# A nanobody against a YbjN domain-containing protein

The surface that this nanobody covers on its target, a YbjN domain-containing protein from Paracoccaceae, is made of beta strands and their adjoining loops. Aromatic and aliphatic side chains lie there beside acidic ones. Every structure and every effect on binding described here is a computed estimate, and none has been measured.

Target sequence: MPAGHTAAETLDAGDPGVVAAVMQGNGYRAELAYEADGQAYIGSATQGLNFEVDFYFCTGGRDCKLMAFLASFTLDEDVPVAMADTWNQEHIFGRAFLGQEPDRIYIDHVVLTEGGLTRENLAYVLSSWNNVIVEFADAIGYR

Starting nanobody: DVQLVESGGGLVQPGGSLRLSCAASESILTYYASAWYRQGPGEQRELVAVILGSGLIFYADSVKGRFTISRDNAKNMVYLLMSNLRPEDTAVYYCNRGRGTPWGQGTQVTVSS

Folding the sequences together gives this model.
């Protein structure tokens, strides 16, 4: 590092292995896997709620430019059409959405990884995601 | 089992436009992102555009501002509108409709005078 530089050390958060290691170091299960086309993802859970982290725009399974946290919930009854919009109007972290499945609702969060993240920043992202999906599960009546 | 069929490729002059389509044999869960990849001669397949289940859209830097991905869930279709085409866009284009979905045969796009 050049003399006089005070910037915080950044992680290569475009490397799914680095992200998985940070998740594990913060107490999350982080099961890194690759699809046949080399696309990486991490399977995880918090407080009994499953989620995954998907990586996009990678080169050789690394140097990924973004990652997306994603969770889905299947309810006992059809999801009210306004449920995702109500959540989104009240929250700035975690975007809810519906699909064609009548009893499922989804939430995601996208993080750009180009340029790197500090270890502390990634830890804050993880804790925020944990809080959001727990809060979301309560709001939709899943728990 | 889901099968994908890409169409809409062809020969076009530089600066031209093409619209690719991706049909799937069955409905695909919203959970899965839809994407377009391309593979040039002697190259590895690369992601050029993705639309997440949420509807968020991202592009490779090389195509940003020129390509547009879209999805019609009612028709179970994904599209790629390619504008201002360049010779380096020459490739076989493949769609992907989520993990576990087999690759289709792709559709050839050739940009030359």
């Amino acid at each position: 590092m050049p003399a006089g530089h005070t910037a915080a050390e950044t992680l290569d958060a475009g490397d799914p292995g680095v992200v998985a290691a940070v998740m594990q170091g913060n107490g999350y299960r982080a099961e890194l896997a690759y699809e046949a086309d080399g696309q990486a993802y991490i399977g995880s859970a918090t407080q009994g709620l499953n989620f995954e982290v998907d990586f996009y725009f990678c080169t050789g399974g690394r140097d990924c430019k973004l990652m997306a946290f994603l969770a889905s919930f299947t309810l006992d009854e059809d999801v009210p059409v306004a449920m995702a919009d109500t959540w989104n109007q009240e929250h700035i972290f975690g975007r809810a959405f519906l699909g064609q499945e009548p009893d499922r609702i989804y939430i995601d969060h996208v993080v750009l990884t180009e340029g790197g993240l500090t270890r502390e920043n990634l830890a804050y992202v993880l804790s925020s995601w944990n809080n959001v999906i727990v809060e979301f599960a309560d709001a939709i009546g899943y728990r | 089992d889901v099968q994908l069929v890409e169409s809409g490729g062809g020969l076009v002059q530089p600066g031209g436009s093409l619209r690719l389509s991706c049909a799937a044999s069955e409905s695909i869960l919203t959970y899965y992102a839809s994407a377009w990849y391309r593979q040039g001669p002697g190259e590895q397949r690369e992601l050029v555009a993705v639309i997440l289940g949420s509807g968020l859209i991202f592009y490779a830097d090389s195509v940003k501002g020129r390509f547009t991905i879209s999805r019609d869930n009612a028709k179970n279709m994904v599209y790629l509108l390619m504008s201002n085409l360049r010779p380096e866009d020459t490739a076989v284009y493949y769609c992907n409709r989520g993990r576990g979905t087999p690759w289709g045969q792709g559709t050839q796009v050739t940009v030359s005078s």

Residues are numbered sequentially along each chain, without an antibody numbering scheme. Each design is made from, and compared with, the best so far, called the reference. At first this is the starting nanobody.

## CDR2 and its neighbouring loops on the strands

The first design changes Leu52 to Asn in the binder's CDR2 and Gly100 to His in CDR3. Leu52 rests against target Tyr56, while Gly100 only grazes target Glu35. The design ranks far worse, and no reliable pose emerges. A polar amide may be a poor replacement for leucine beside an aromatic ring, though either change could be responsible.

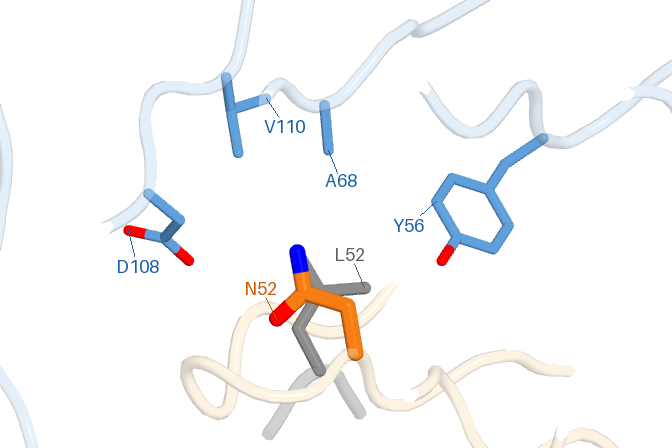
Leu52 to Asn near target Tyr56, Asp108 and Val110, with the old side chain gray, the new one orange and target residues blue. Here and below, any dashes link polar atoms that lie close in one sampled model; only those that persist from model to model count as bonds in the text.

Next, Leu52 to Met is paired with Arg99 to Thr. Leu52 again starts on target Tyr56; Arg99, in CDR3, lies against target Glu35 and Tyr41 and forms salt bridges with Glu35, Glu52 and Asp54. Predicted binding is much worse, and the binder's placement is uncertain. Removing a positive charge from an acidic patch is a likely cause, but methionine may also fit poorly.

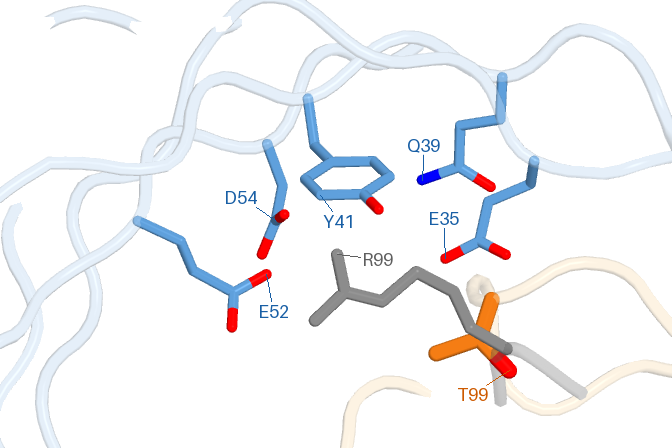
Arg99 to Thr among target Glu35, Tyr41, Glu52 and Asp54.

Another design combines Tyr31 to Pro in CDR1 with Ser54 to Asn in CDR2. Tyr31 touches target Leu70 and Ser72 and hydrogen-bonds to Glu52 and, by its backbone, Tyr106. Ser54 touches target Phe97 and hydrogen-bonds to Asp108 and, by its backbone, Arg95. This pair ranks far worse. Pro31 finds no lasting contact, while Asn54 keeps the Asp108 bond but lacks the one to Arg95. Either loss might matter.

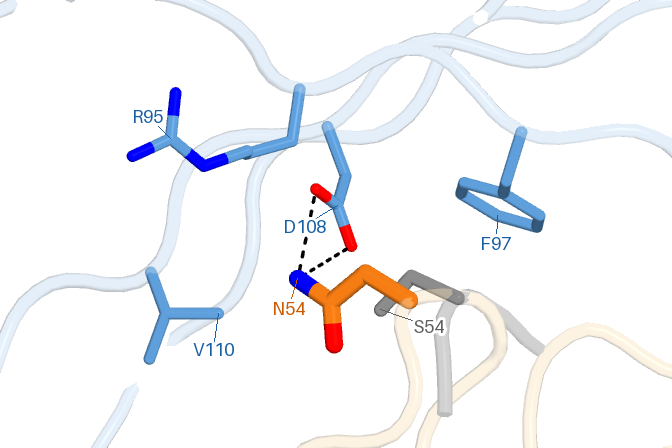
Ser54 to Asn beside target Arg95, Phe97 and Asp108.

Ser54 to Asn then comes with Leu56 to Gly, altering two CDR2 residues that contact target Arg95. The result is predicted to bind far worse. Asn54 behaves as before, and Gly56 makes no stable contact. Asparagine may be too long for the serine's niche, although glycine also removes packing surface and could loosen the loop.

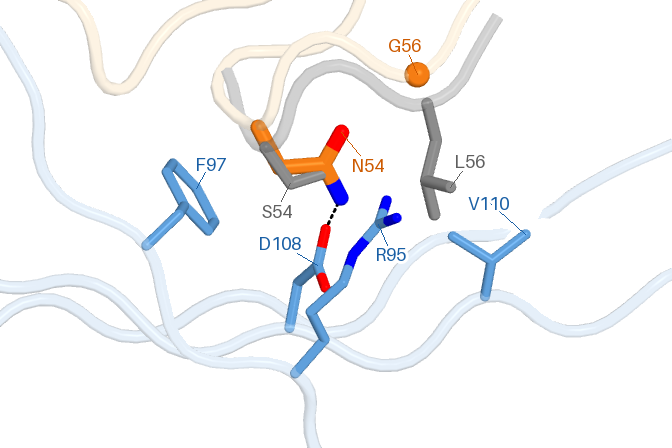
Ser54 to Asn and Leu56 to Gly near target Arg95, Phe97, Asp108 and Val110.

In CDR1, Tyr31 to Pro is now joined by Ser34 to Asp. The tyrosine spans target Glu52, Leu70, Ser72 and Tyr106, whereas Ser34 has no regular partner. The design ranks better and becomes the reference. Pro31 lies against target Phe97 and Tyr106, a plausible home for its nonpolar ring. Binder Ile28 gains a backbone hydrogen bond to target Gln100 as binder Asn73 loses one. Asp34 has no regular partner either, so its contribution is unexplained. Since proline also appears in a much poorer design, its value may depend on the accompanying change.

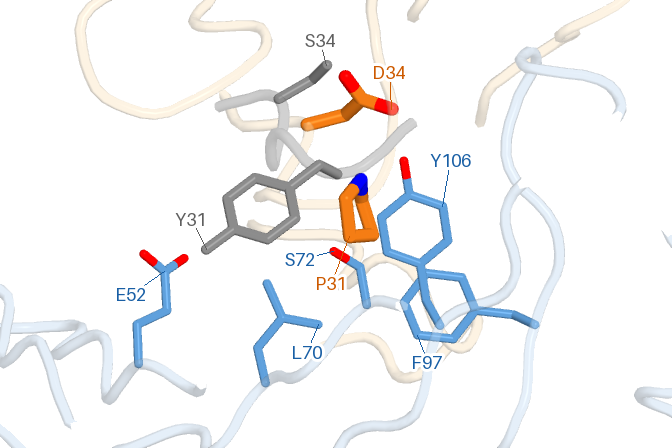
Tyr31 to Pro and Ser34 to Asp, with target Glu52, Leu70, Phe97 and Tyr106.

With both changes carried forward, the next design adds Gly53 to Thr in CDR2 and Asn96 to Asp in CDR3. The old residues just brush target Phe97 and Gln39, respectively. It ranks much worse. Neither new residue engages the target steadily, and hydrogen bonds from binder Ile28 to target Gln100 and binder Ser54 to target Asp108 disappear. Threonine may distort CDR2, and aspartate may be unwelcome near an acidic surface.

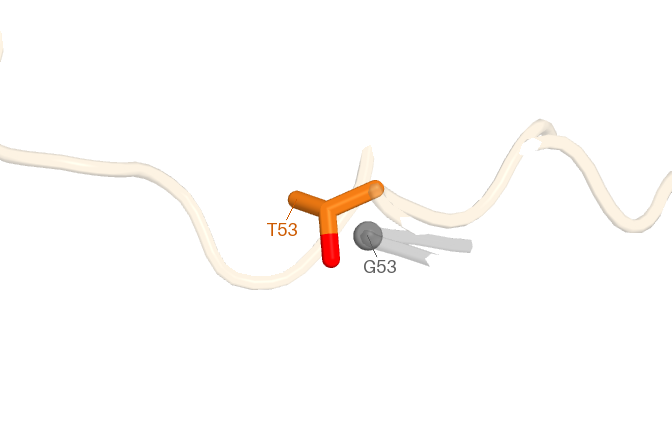
Gly53 to Thr, with the old binder laid onto the new pose.

## The acidic patch and target Tyr56

Arg99 to Lys is tested alone. In the reference, this arginine touches target Gln39 and Tyr41 and pairs with the carboxylates of Glu35, Glu52 and Asp54. The lysine version is predicted to bind worse. It keeps the salt bridges to Glu52 and Asp54, but loses that to Glu35 along with the Gln39 and Tyr41 contacts. Charge alone seems insufficient: arginine's broad, flat guanidinium group can probably span the patch more fully than lysine's compact amine.

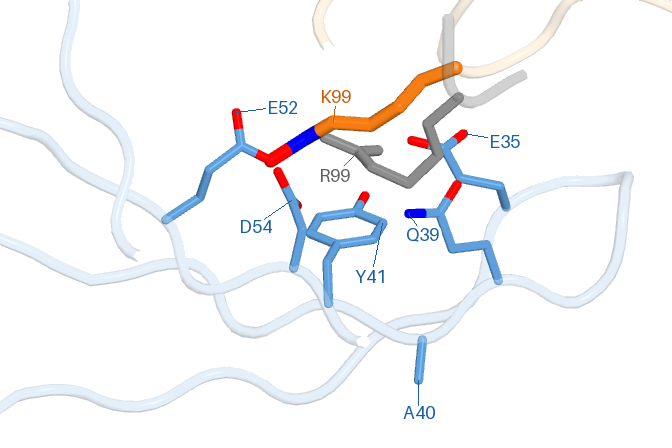
Arg99 to Lys among target Glu35, Gln39, Tyr41, Glu52 and Asp54.

Pro31 to Val and Leu52 to Ala together replace the ring lying on target Phe97 and Tyr106 and shorten the side chain on target Tyr56. The design ranks far worse and cannot be placed with confidence. Both new residues are nonpolar, which suggests that size or shape matters at one or both sites.

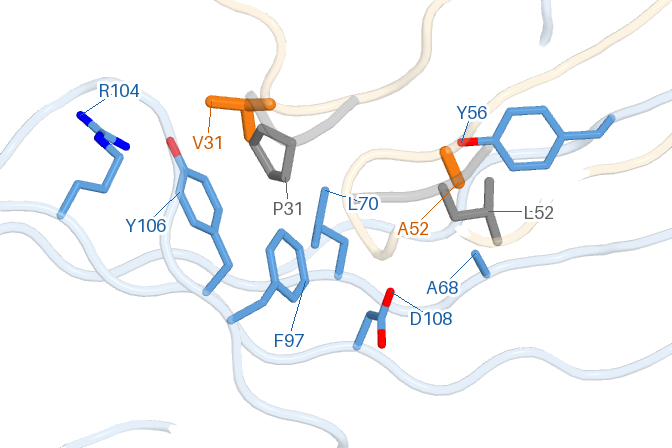
Pro31 to Val and Leu52 to Ala near target Tyr56, Phe97 and Tyr106.

Two adjacent CDR1 changes follow, Tyr32 to Thr and Ala33 to Gly. Tyr32 leans on target Leu70, and Ala33 on target Tyr56. Predicted binding is better, and both changes enter the reference. The backbone of Thr32 now hydrogen-bonds to Tyr56, while Gly33 has no persistent contact. Smaller residues may let the main chain approach the target, though their separate contributions are unknown.

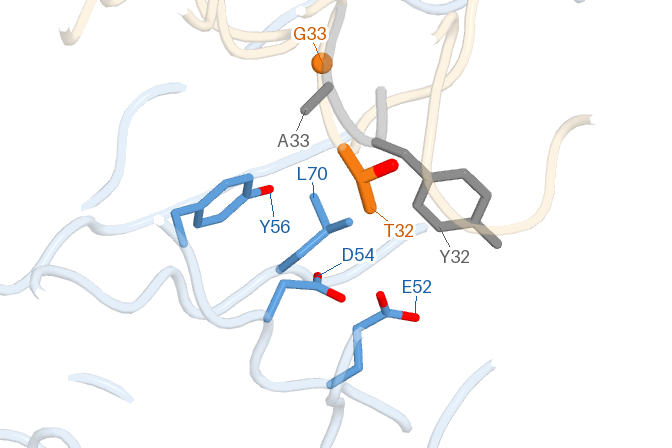
Tyr32 to Thr and Ala33 to Gly beside target Glu52, Asp54, Tyr56 and Leu70.

## Around target Phe97 and the adjoining loop

Ser27 to Ile in CDR1 is combined with Gly53 to Ser. Ser27 hydrogen-bonds to target Gln100, and Gly53 skims target Phe97. This design ranks far worse. The pose shifts, Ile27 hardly reaches Gln100, and Ser53 has no firm contact, while binder Ser54 comes off Phe97. The missing hydroxyl at position 27 or the added side chain at 53 could each be to blame.

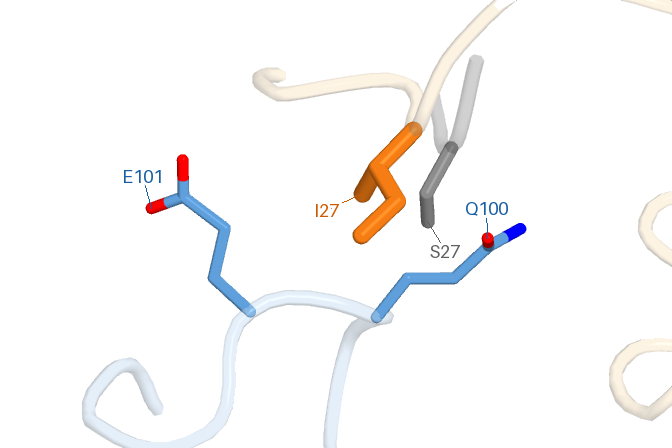
Ser27 to Ile near target Gln100 and Glu101, with the old binder laid onto the new pose.

Within CDR2, Leu52 to Ala accompanies Leu56 to Ser. Leu52 sits on target Tyr56; Leu56 now touches target Arg95 and Val110 only lightly. The pair is predicted to bind much worse and yields no trustworthy pose. Every design that replaces Leu52 shares this loss of a defined pose, which points to that leucine, although it is never changed alone.

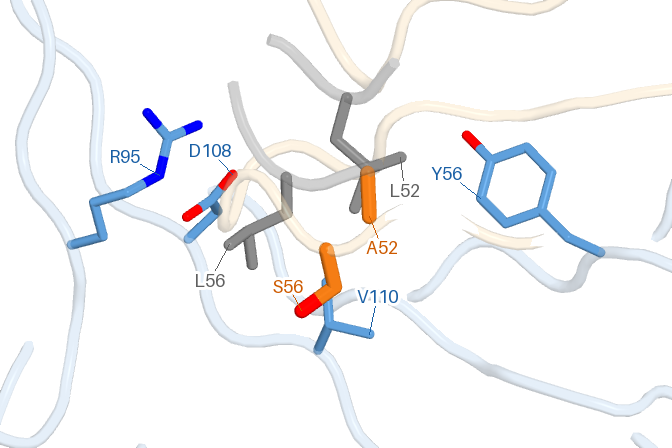
Leu52 to Ala and Leu56 to Ser near target Tyr56, Arg95 and Val110.

Gly53 to Asn, by itself, puts an amide where the binder has only glancing contact with target Phe97. The ranking is far worse. Asn53 finds no steady partner, and the binder shifts, gaining contacts around target Tyr56, Phe57 and Thr59 while its Pro31 leaves target Leu70 and Phe97. The loop may need a backbone shape, or a close approach, that glycine allows.

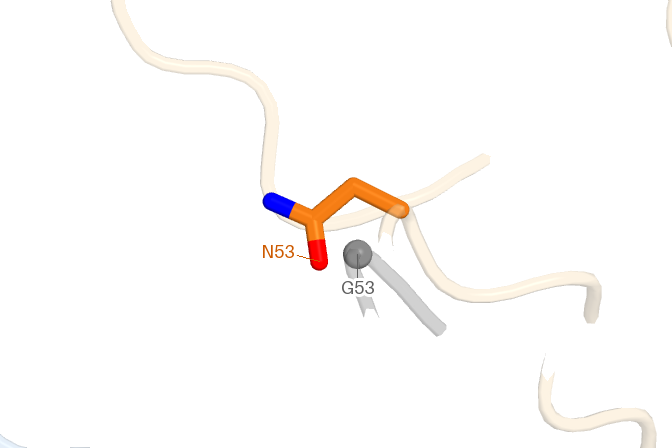
Gly53 to Asn, with the old binder laid onto the new pose.

Gly53 to Ala adds just a methyl group at the same spot beside target Phe97. It ranks far worse than the reference. Ala53 does settle against Phe97, but binder Pro31 loses its contact with that ring. Together with the threonine, serine and asparagine designs, this suggests that even a small side chain disturbs the fit of the surrounding loops.

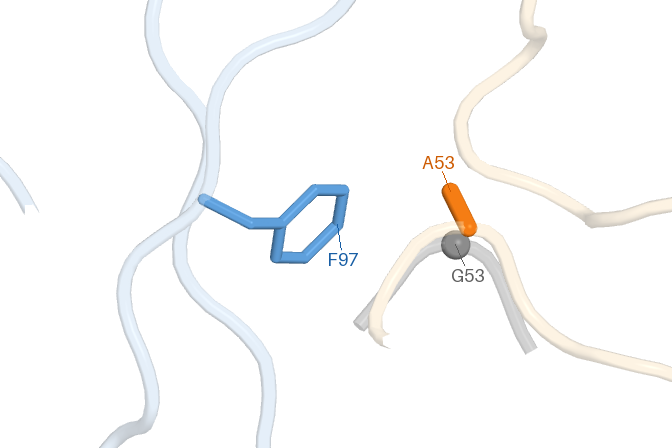
Gly53 to Ala beside target Phe97.

Leu29 to Phe enlarges a CDR1 residue that rests on target Gly99. The design is predicted to bind better and takes over as the reference. Phe29 keeps that contact, reaches target Phe97, Gln100 and Tyr106, and forms a backbone hydrogen bond to Gln100. The gain belongs to this single change, probably because the broad ring covers the aromatic patch and its neighbouring loop more completely than leucine.

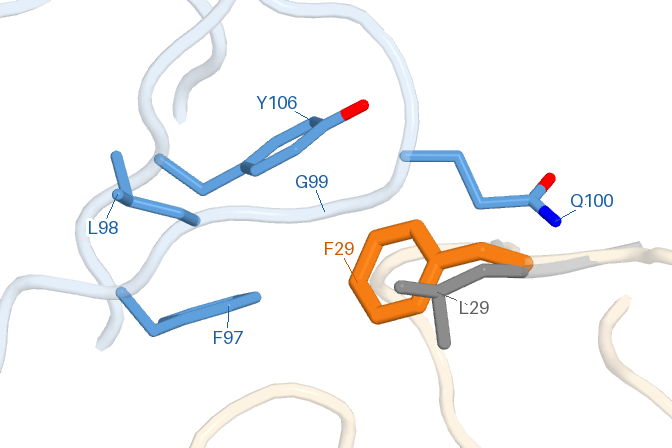
Leu29 to Phe among target Phe97, Gly99, Gln100 and Tyr106.

## CDR1 and CDR3 across the site

Phe29 to His comes with Gly100 to Ile. Phe29 covers target Phe97, Tyr106 and the nearby loop, while binder Gly100 lies at the edge of target Glu35. The combination ranks much worse. His29 trades the packing for a hydrogen bond to target Glu101, Ile100 has no consistent contact, and binder Trp103 loses its hydrogen bond to target Asp37. A polar ring may suit the patch poorly, and isoleucine may disturb CDR3.

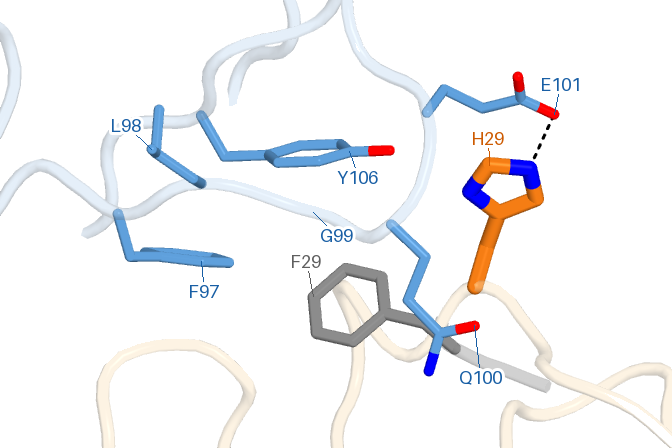
Phe29 to His near target Phe97, Gln100, Glu101 and Tyr106.

Thr32 to His is paired with Arg99 to Thr. Thr32 bonds through its backbone to target Tyr56, and Arg99 bridges the acidic patch. Binding is predicted to be far worse. His32 retains the backbone bond, adds a hydrogen bond to target Glu52 and touches Leu70, but Thr99 scarcely reaches target Glu35. The new contacts apparently cannot make up for the lost salt bridges.

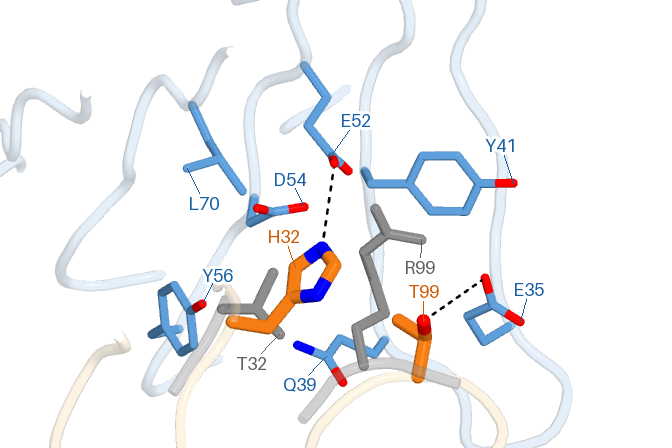
Arg99 to Thr and Thr32 to His, with target Glu35, Glu52, Asp54, Tyr56 and Leu70.

Phe29 to Asn and Arg99 to Gln put neutral amides in place of the ring on target Phe97 and Tyr106 and the charge on the acidic patch. The design ranks far worse and adopts a different pose. Asn29 has no lasting contact, and Gln99 lies against target Tyr56. Losing aromatic packing and charge pairing together probably leaves too little to hold the earlier orientation.

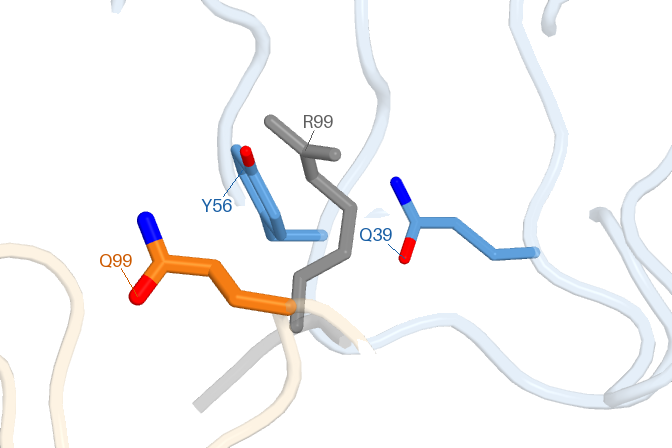
Arg99 to Gln near target Gln39 and Tyr56, with the old binder laid onto the new pose.

## The interface as a whole

The best design overall carries Leu29 to Phe, Tyr31 to Pro, Tyr32 to Thr, Ala33 to Gly and Ser34 to Asp, all in CDR1. It ranks far better than the start, and its interface is predicted with confidence.

Final nanobody: DVQLVESGGGLVQPGGSLRLSCAASESIFTPTGDAWYRQGPGEQRELVAVILGSGLIFYADSVKGRFTISRDNAKNMVYLLMSNLRPEDTAVYYCNRGRGTPWGQGTQVTVSS

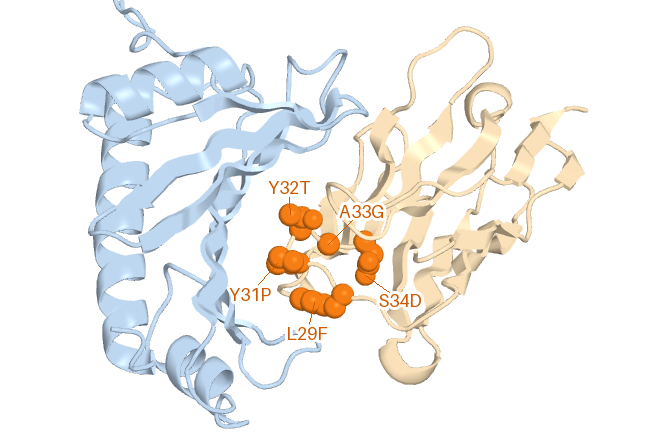
The final complex, with the target pale blue, the binder pale orange and side chains that differ from the start as orange spheres.

The predictions favor a binder that covers the target's aromatic residues and answers its acidic patch with arginine. In CDR1, that means phenylalanine at 29 against target Phe97 and Tyr106. Proline at 31 on the same rings, small residues at 32 and 33 near target Tyr56, and aspartate at 34 are supported only as paired changes. In CDR3, Arg99 suits target Glu35, Glu52 and Asp54 better than lysine does.

In CDR2, the predictions favor glycine at 53 and, less directly, leucine at 52 on target Tyr56 and serine at 54 by target Arg95 and Asp108. Binder Leu47, Val50 and Phe58 add nonpolar cover around target Phe57, though no design tests them. The changes to avoid, on this computed evidence, are a side chain at 53 and replacement of Arg99, and probably also a polar residue at 29 or the loss of Leu52.